# Mutating an antibody Fv against ribosomal protein uS10

The target was small ribosomal subunit protein uS10: MAGQKIRIRLKSYDHEVIDQSAKKIVETVTNAGATVVGPVPLPTEKNVFCVIRSPHKYKDSREHFEMRTHKRLIDIVDPTPKAVDSLMHIDLPADVNIEIKL

The starting Fv, numbered sequentially along each chain, was: VH: QVQLQQPGAELVKPGASVRLSCKASGYTFTSYVTYWVRQRPGQGLQSIGGIIPSIGIANFNERFKTKATLTVDKSSSIAYLQLNSLTSEDSAVYYCTRKKRGGGPLALDYWGQGTLVTVSA VL: DIQMTQTTSSLSASLGDRVTISCRASQDISNKLNWYQQKPDGTVKLLIYYASKLHSGVSSRFSGSGSGTDYSLTIKNLEQEDIATYFCQQAYDPPITFGGGTKLEIK

Predicted complex (target, then binder):
């Protein structure tokens, strides 16, 4: 199955956590003998929220919140059985969303 | 609420095959590795293997490479364990479970109730 | 494969006691050790992961310790609901492997 690729997309609100997780994936898979492309940053997603706090007006009760979703893409080229095992056993923080695709 | 739902029992004849189901609910099925563990009567737990549901790729304990097949139905959030060429040695409780995320090495944080497979003539 | 040994297959204790269950690995597993509780009805729960970290929702009466090849699970103030078989499991090197279990009974 030459040319097979596993694509990993990471998402997190914390840019430090996502970069540490991406590094951990690359190191783990490379140590398992697979070829890695990335990590490549993808465009950051922004979500802005407006919350009205109080019906009683002592102060301005409107607040704007911004949440940024950081994204990283990692491709594993021609994955070995050992590299797949490494993905099954790798530990990532719960606040990192991981999507794995062919 | 995380749940892994398994049928309680299966009675099968020697030489036959059986496919055990594990219905996942309360979490994003494709974001977690699904794992299978066997417990023979009066014995400890033995890993069978795991599957990454989003890509359908499985890895097995060497003992089970020819005995077992792991598959998933992503749209229904169901994992399957198929056991082939059953003998009395395959009589056991078969658990599905999922890999914990965060905080350490591979741990299995939620377990199904197990399916008792009985192989008898 | 890494062999996990629980030399005590059963253990009896009284309510309120402090008990310790031992687990030995055939090689250094660098604290990549988990503990599980299997109730008599077959229900399995994760108690401790990474040798000493308490899983969410598990009573603080449970604690884990150890390093290298030798690990232990401690249960303080033993309660009736603690009647179960306890398994250790290494997560250092595939395939994951379990100890033979220690059955805990109340006198």
């Amino acid at each position: 199955m030459a040319g097979q690729k596993i694509r990993i997309r990471l998402k997190s609100y914390d840019h430090e956590v996502i970069d540490q997780s991406a590094k951990k994936i690359v190191e783990t898979v490379t140590n398992a003998g697979a070829t890695v492309v990335g990590p490549v940053p993808l465009p950051t997603e922004k979500n802005v929220f407006c919350v009205i706090r109080s019906p009683h007006k002592y102060k301005d009760s409107r607040e704007h919140f911004e949440m940024r979703t950081h994204k990283r893409l990692i491709d594993i080229v021609d994955p070995t059985p050992k590299a797949v095992d490494s993905l099954m056993h790798i530990d990532l923080p719960a606040d990192v969303n991981i999507e794995i695709k062919l | 609420q995380v749940q892994l739902q398994q049928p309680g029992a299966e009675l099968v004849k020697p030489g036959a095959s059986v496919r055990l189901s594990c219905k996942a609910s309360g979490y994003t099925f494709t974001s977690y590795v699904t794992y299978w563990v066997r417990q023979r009567p009066g014995q400890g737990l033995q890993s069978i293997g795991g599957i990454i549901p989003s890509i359908g790729i499985a890895n097995f304990n060497e003992r089970f490479k020819t005995k077992a097949t792991l598959t998933v139905d992503k749209s229904s959030s169901i994992a399957y364990l198929q056991l082939n060429s059953l003998t009395s040695e395959d009589s056991a409780v078969y658990y599905c479970t999922r890999k914990k995320r965060g905080g350490g090495p591979l741990a299995l944080d939620y377990w199904g109730q197990g399916t008792l497979v009985t192989v008898s003539a | 494969d890494i062999q996990m040994t629980q030399t005590t297959s059963s253990l009896s204790a009284s309510l309120g006691d402090r008990v310790t269950i031992s687990c030995r690995a055939s090689q250094d597993i660098s604290n990549k050790l988990n503990w599980y509780q299997q109730k008599p009805d077959g229900t399995v729960k994760l108690l401790i992961y990474y040798a000493s970290k308490l899983h969410s929702g598990v009573s603080s009466r449970f604690s884990g310790s150890g390093s290298g090849t030798d690990y232990s699970l401690t249960i303080k103030n033993l309660e009736q609901e603690d009647i179960a078989t306890y398994f250790c499991q290494q997560a250092y090197d595939p395939p994951i492997t379990f100890g033979g279990g220690t059955k805990l009974e109340i006198k």

Nothing here was measured experimentally; all structures and binding effects are computational predictions.

## 1. Heavy G102D

The first candidate put aspartate in place of heavy G102, a CDR-H3 glycine whose backbone hydrogen-bonded to target D91 and L92. It scored far below the reference, the starting Fv, and could not be placed reliably on the target. An acid beside D91 may have been repelled, or the loop may have needed glycine's flexibility in this arrangement.

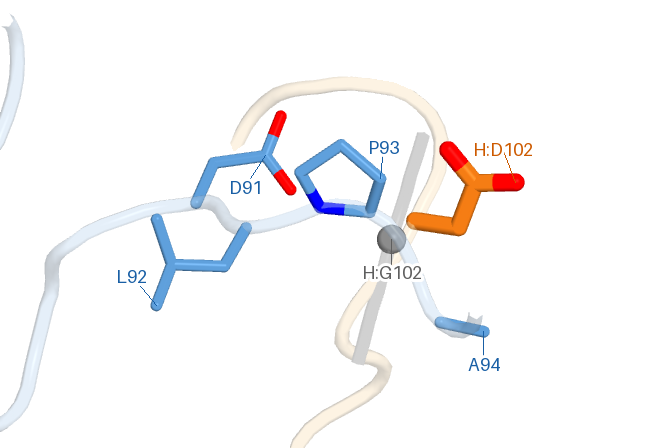
Heavy G102D near target D91, L92, P93 and A94, with the old side chain gray, the new one orange and target residues blue. These views use one predicted model apiece and draw its polar contacts as dashes; the description keeps to bonds found in a majority of the models.

## 2. Heavy L106V

Heavy L106, further along CDR-H3, rested against target H89. Shortening it to valine was computed to be unfavorable, and the binding position became uncertain. In this setting, valine perhaps fell short of the histidine.

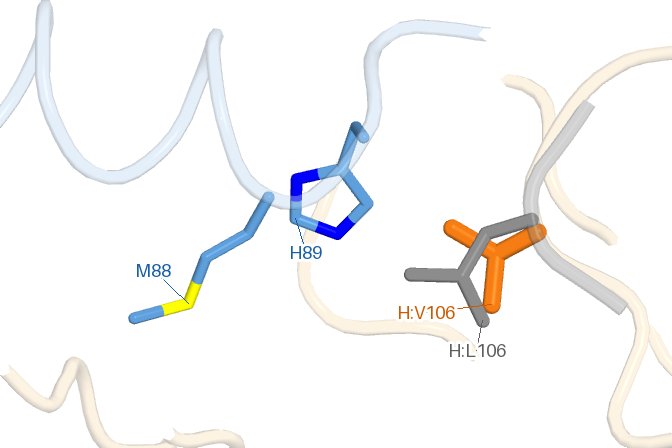
Heavy L106V beside target M88 and H89.

## 3. Heavy G50N/G104D

Heavy G50 in CDR-H2 only grazed target M88, while the backbone of heavy G104 hydrogen-bonded to target D91. With both replaced, computed binding went down sharply and no dependable complex emerged. Crowding near M88 or repulsion from D91 could have been responsible.

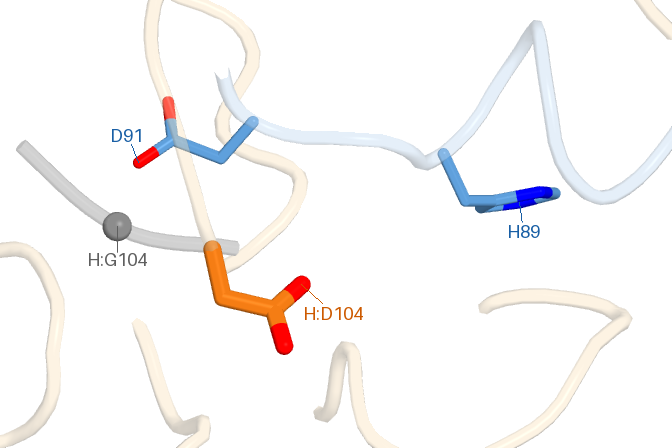
Heavy G104D, overlaid on the reference pose, near target H89 and D91.

## 4. Heavy Y35F

This mutation removed the hydroxyl from heavy Y35, a CDR-H1 residue that brushed target H89. The candidate scored about level with the reference and was not kept. F35 made no lasting contact, although heavy K99 gained a hydrogen bond to the target M88 backbone. The hydroxyl apparently mattered little here.

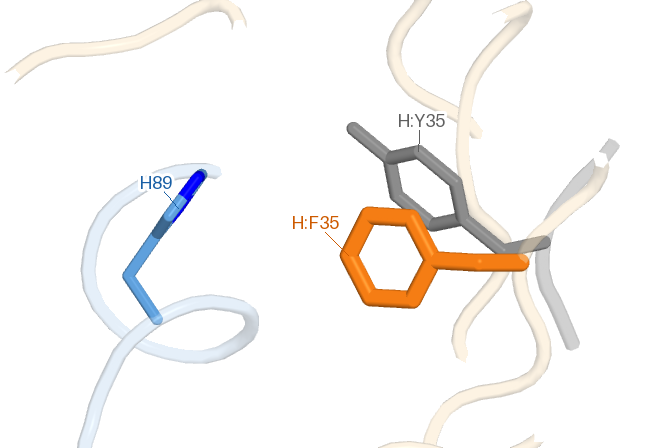
Heavy Y35F beside target H89.

## 5. Heavy I52L/G102D

Heavy I52 in CDR-H2 lay against target M88, and heavy G102 made backbone hydrogen bonds to target D91 and L92. The pair of mutations underperformed badly in silico, leaving the pose unresolved. G102D alone had done much the same, so little could be learned about the leucine.

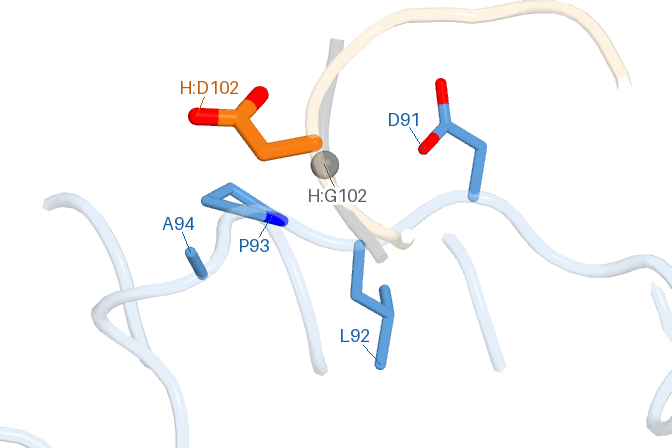
Heavy G102D near target D91, L92, P93 and A94.

## 6. Heavy K99Q/L106T

Heavy K99 in CDR-H3 leaned on target M88 and H89 and hydrogen-bonded to the I90 backbone; heavy L106 also met H89. Replacing both was computed to be strongly unfavorable, with no trustworthy placement. Shorter polar side chains plausibly left H89 poorly covered, though their separate effects were unknown.

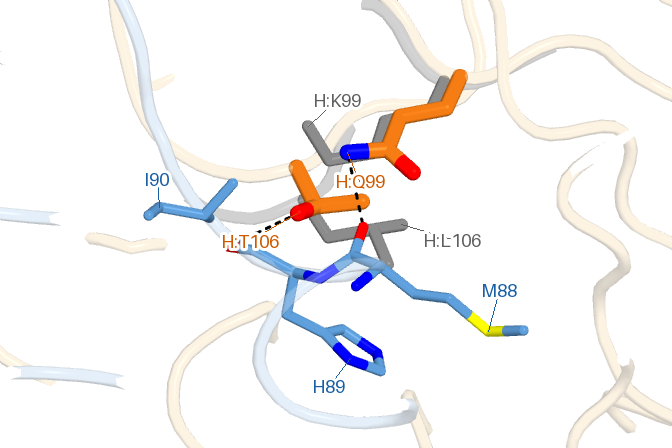
Heavy K99Q/L106T around target M88, H89 and I90.

## 7. Heavy P53T

Heavy P53 in CDR-H2 had no consistent contact with the target. With threonine there, computed binding went up, and this candidate became the reference. T53 also stayed clear of the target, but heavy I55 gained contact with target I6, and heavy K99 hydrogen-bonded to the target M88 backbone. Removing proline's ring may have let the loop settle more closely.

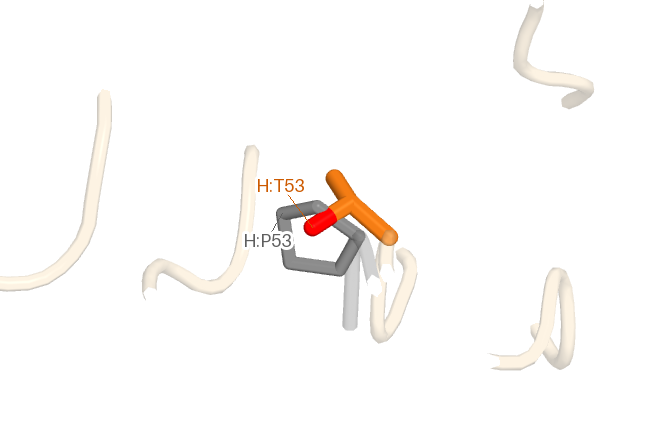
Heavy P53T, with no target residue close enough to be drawn.

## 8. Heavy P105V

Heavy P105 in CDR-H3 made only glancing contact with target D91. The valine candidate scored below the reference. V105 was just as peripheral, but other contacts moved. Heavy S54 met target I100 and heavy R101 reached target P93 and A94, while heavy I52 left I100 and heavy K99 lost its bond to target M88. This proline probably helped shape the loop.

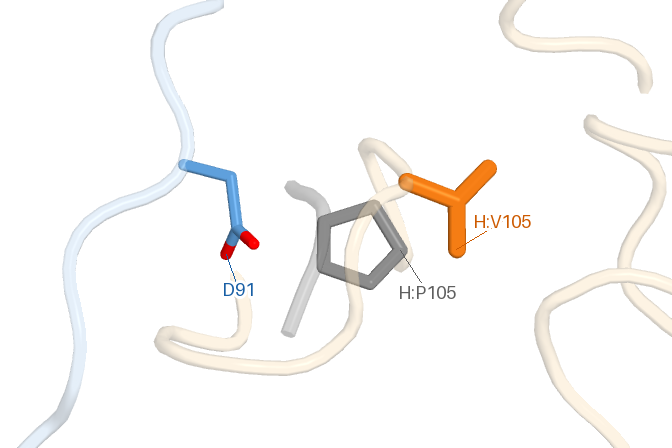
Heavy P105V beside target D91.

## 9. Heavy Y35F/L106V

In the current reference, heavy Y35 hydrogen-bonded to target H89, and heavy L106 rested on the same residue. The double mutant outperformed it in silico and was carried forward.

F35 nestled against target M88 and H89, V106 moved to target D91, and heavy R101 gained contact with target I100. Heavy K99 lost its bond to the target I90 backbone, and light K32 came near the like-charged target K24. Neither mutation had helped alone in the starting Fv, suggesting that they depended on each other or on T53.

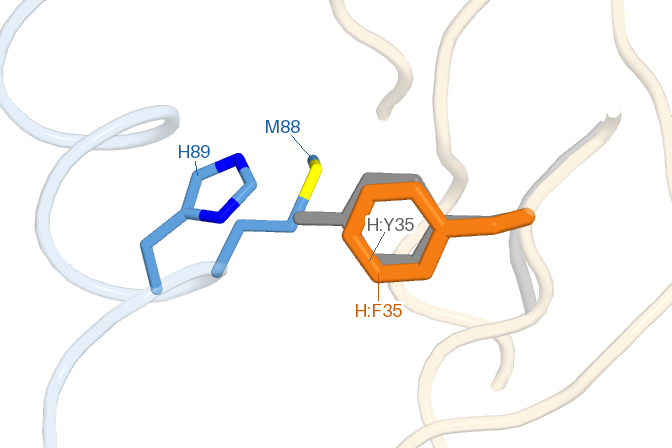
Heavy Y35F beside target M88 and H89.

## 10. Heavy G103A

Heavy G103 in CDR-H3 now formed a main-chain hydrogen bond with target V96. Adding a methyl group was computed to be unfavorable. The backbones of A103 and heavy G104 bonded to target D91 instead, and G104 let go of target L92. Heavy F35 also lost target H89, and heavy R101 lost target I100. Although some contacts of the starting Fv returned, even a small side chain seemed to disturb the loop's fit.

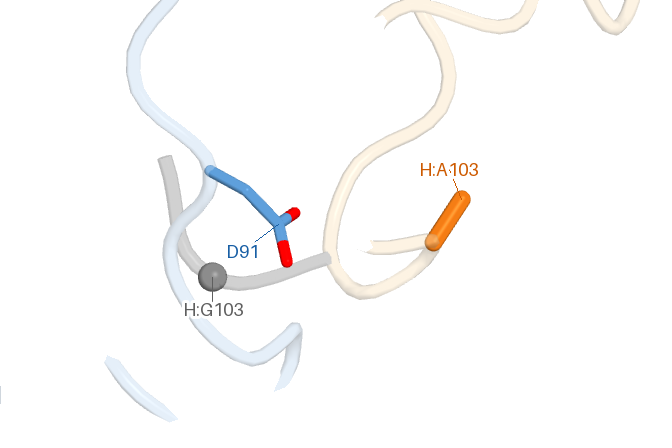
Heavy G103A near target D91, with the earlier binder overlaid on the new pose.

## 11. Heavy K99I/G103W

Heavy K99 lay against target H89, and heavy G103 paired with the target V96 backbone. Computed binding fell steeply with isoleucine and tryptophan in their places, and the pose was unreliable. A large ring probably could not fit where alanine had already been costly, though losing the lysine may have contributed.

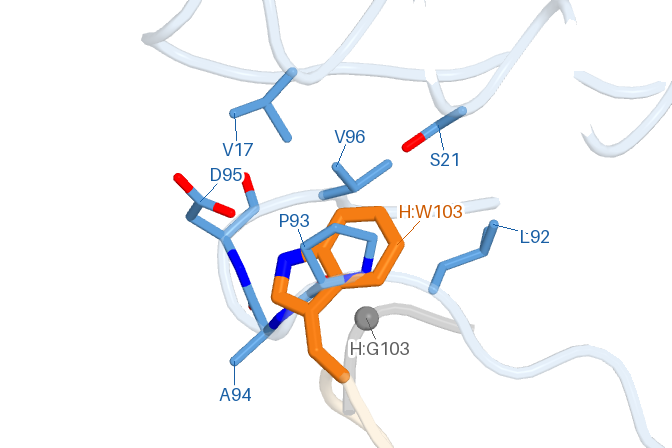
Heavy G103W, overlaid on the reference pose, near target V17, S21 and L92 through V96.

## 12. Heavy F35V/S54T

Heavy F35 covered target M88 and H89, while heavy S54 in CDR-H2 hydrogen-bonded to the target I100 backbone. This candidate scored far below the reference and had no well-defined position. Valine may have left a gap, or threonine's extra methyl may have hindered the hydrogen bond.

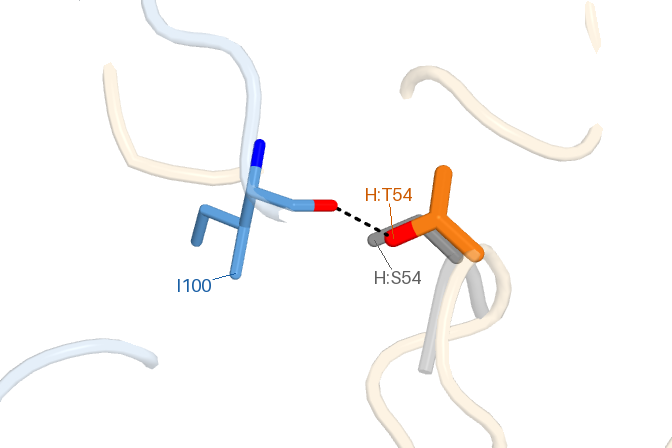
Heavy S54T beside target I100.

## 13. Heavy G103T

Here threonine replaced heavy G103, the backbone partner of target V96. The result was computed to be highly unfavorable. The T103 backbone bonded to target D91, and heavy R101 and G102 took over the bonds to target V96 and L92, much as in the starting Fv. R101 lost target I100, and heavy N59 lost its bond to target P81. As with alanine, the side chain appeared to push the loop back toward its earlier alignment.

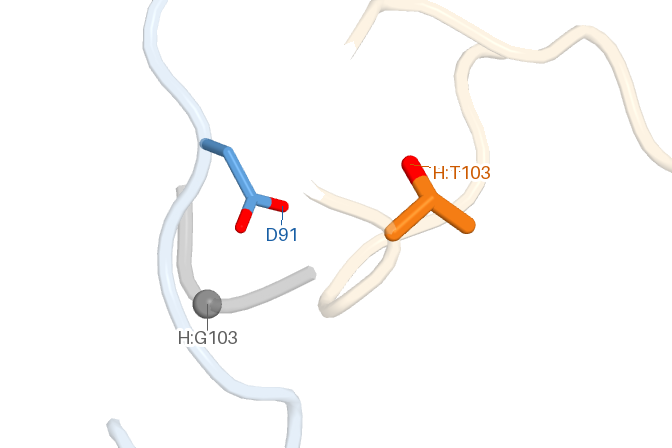
Heavy G103T near target D91, with the earlier binder overlaid on the new pose.

## 14. Heavy G103V

Valine was next at heavy G103, again at the main-chain link to target V96. It underperformed by a wide margin in silico, and no credible pose was found. Since polar threonine and nonpolar valine both fared worse than alanine, bulk and branching were likelier problems than polarity.

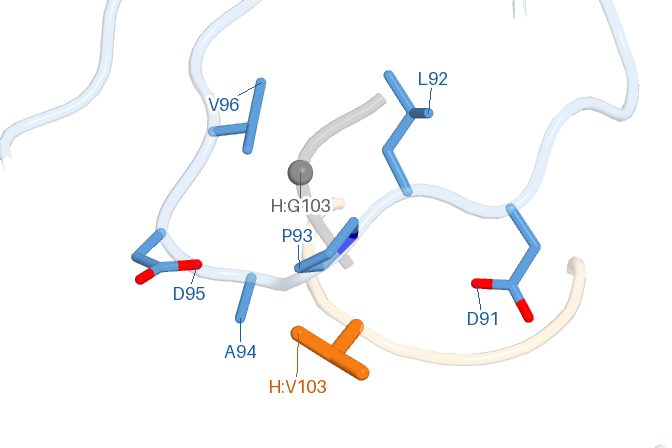
Heavy G103V, overlaid on the reference pose, near target D91 through V96.

## 15. Heavy R101L

Heavy R101 in CDR-H3 lay across target I98 and I100. Leucine there scored above the reference and was retained. It touched the same isoleucines, and heavy K99 recovered its bond to the target I90 backbone. Leucine likely suited this hydrophobic strand surface because it covered it without bringing along a charge.

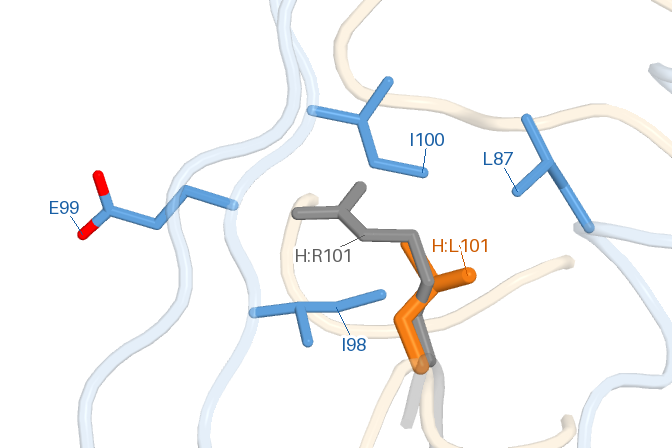
Heavy R101L among target L87, I98, E99 and I100.

## 16. Heavy K99Y/G103L

Heavy K99 contacted target M88 and H89 and hydrogen-bonded to the M88 and I90 backbones; heavy G103 paired with target V96. With both mutated, computed binding went down substantially. The pose shifted, leaving Y99 with only M88 and putting L103 against target A94. Heavy F35, N59 and V106 lost target H89, M88 and D91, respectively. Bulk at 103 was again a plausible cause, but the tyrosine's share could not be separated.

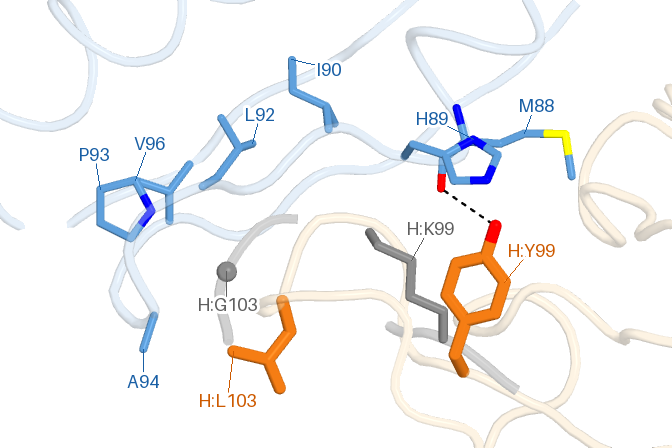
Heavy K99Y/G103L near target M88, H89, I90, L92, A94 and V96.

## 17. Heavy S31K/G102D

Heavy S31 in CDR-H1 had no regular target partner, and heavy G102 by now only skimmed target L92, V96 and I98. The candidate outperformed the reference in silico and replaced it.

K31 remained out of contact, whereas D102 lay against target N97 and hydrogen-bonded to it and to the I98 backbone. G102D had been very unfavorable in the starting Fv, but the loop's altered alignment apparently offered it polar partners in place of the acidic D91. A contribution from K31 could not be excluded.

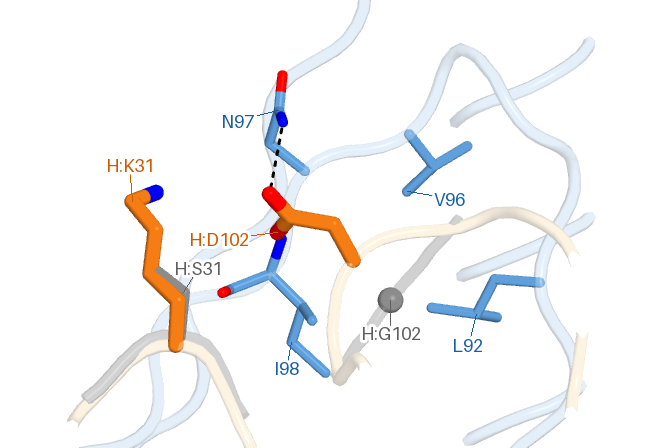
Heavy S31K/G102D, with target L92, V96, N97 and I98 drawn.

## 18. Heavy D102G/light P94I

Heavy D102 hydrogen-bonded to target N97 and I98, and light P94 in CDR-L3 sat against target D85 and H89. Changing both was computed to be unfavorable, so the reference stood. Light I94 kept the proline's partners, while heavy G102 only brushed target I90, L92, V96 and I98. The lost hydrogen bonds were the likelier explanation, although the light mutation was never tested alone.

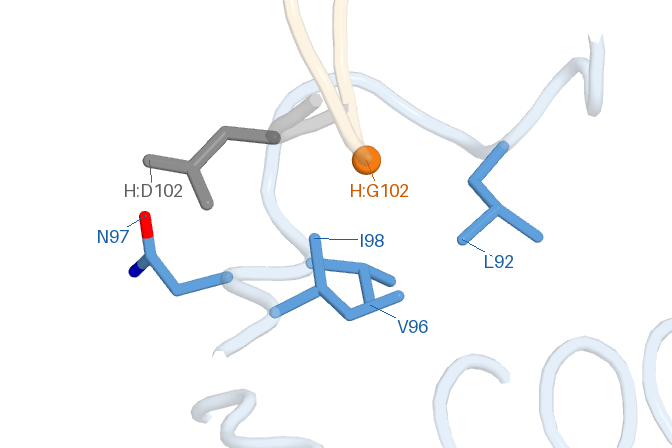
Heavy D102G near target L92, V96, N97 and I98.

## The resulting design and what uS10 wanted

The best design was candidate 17, carrying heavy S31K/Y35F/P53T/R101L/G102D/L106V. It scored far above the starting Fv and had a confidently predicted interface.

Its sequence was: VH: QVQLQQPGAELVKPGASVRLSCKASGYTFTKYVTFWVRQRPGQGLQSIGGIITSIGIANFNERFKTKATLTVDKSSSIAYLQLNSLTSEDSAVYYCTRKKLDGGPVALDYWGQGTLVTVSA VL: DIQMTQTTSSLSASLGDRVTISCRASQDISNKLNWYQQKPDGTVKLLIYYASKLHSGVSSRFSGSGSGTDYSLTIKNLEQEDIATYFCQQAYDPPITFGGGTKLEIK

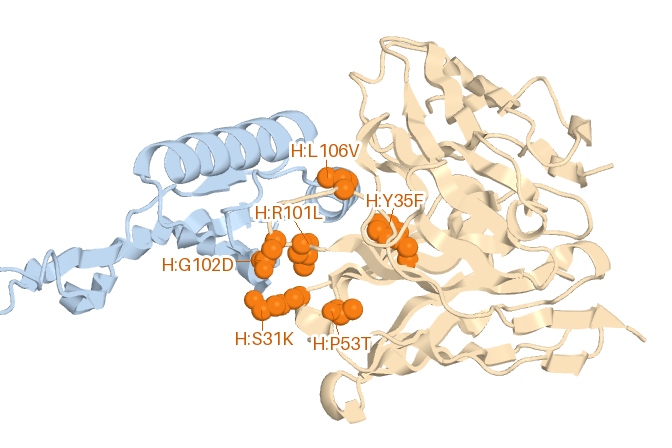
The whole final complex, with the target pale blue, the binder pale orange and side chains that differ from the start as orange spheres.

The predictions favored largely nonpolar cover for the target helix around M88 and H89, supplied by heavy V33, F35 and I52 and light P94. Heavy N59 bonded to the target P81 backbone, and the long heavy K99 reached the backbones of target M88 and I90. Every candidate that replaced this lysine scored far lower, though each carried another mutation.

On the target strands, the predictions favored aliphatic side chains: heavy I52, I55 and L101 against I100, and heavy I55 and I57 against I6. Short polar side chains met the exposed hydrogen-bonding groups, with heavy S54 at the target I100 backbone and heavy D102 at target N97 and I98. Target D91 was met by heavy V106, a salt bridge from light K32 and a hydrogen bond from light Y50.

Along the target loop from L92 to V96, the predictions favored main-chain pairing through heavy G103 and G104, with proline kept at heavy 105. They argued against every side chain tried at heavy 103, and against acids in CDR-H3 where they would face target D91. Heavy D102 and V106 appeared in favorable candidates only alongside other mutations, so their predicted value depended on the loop around them.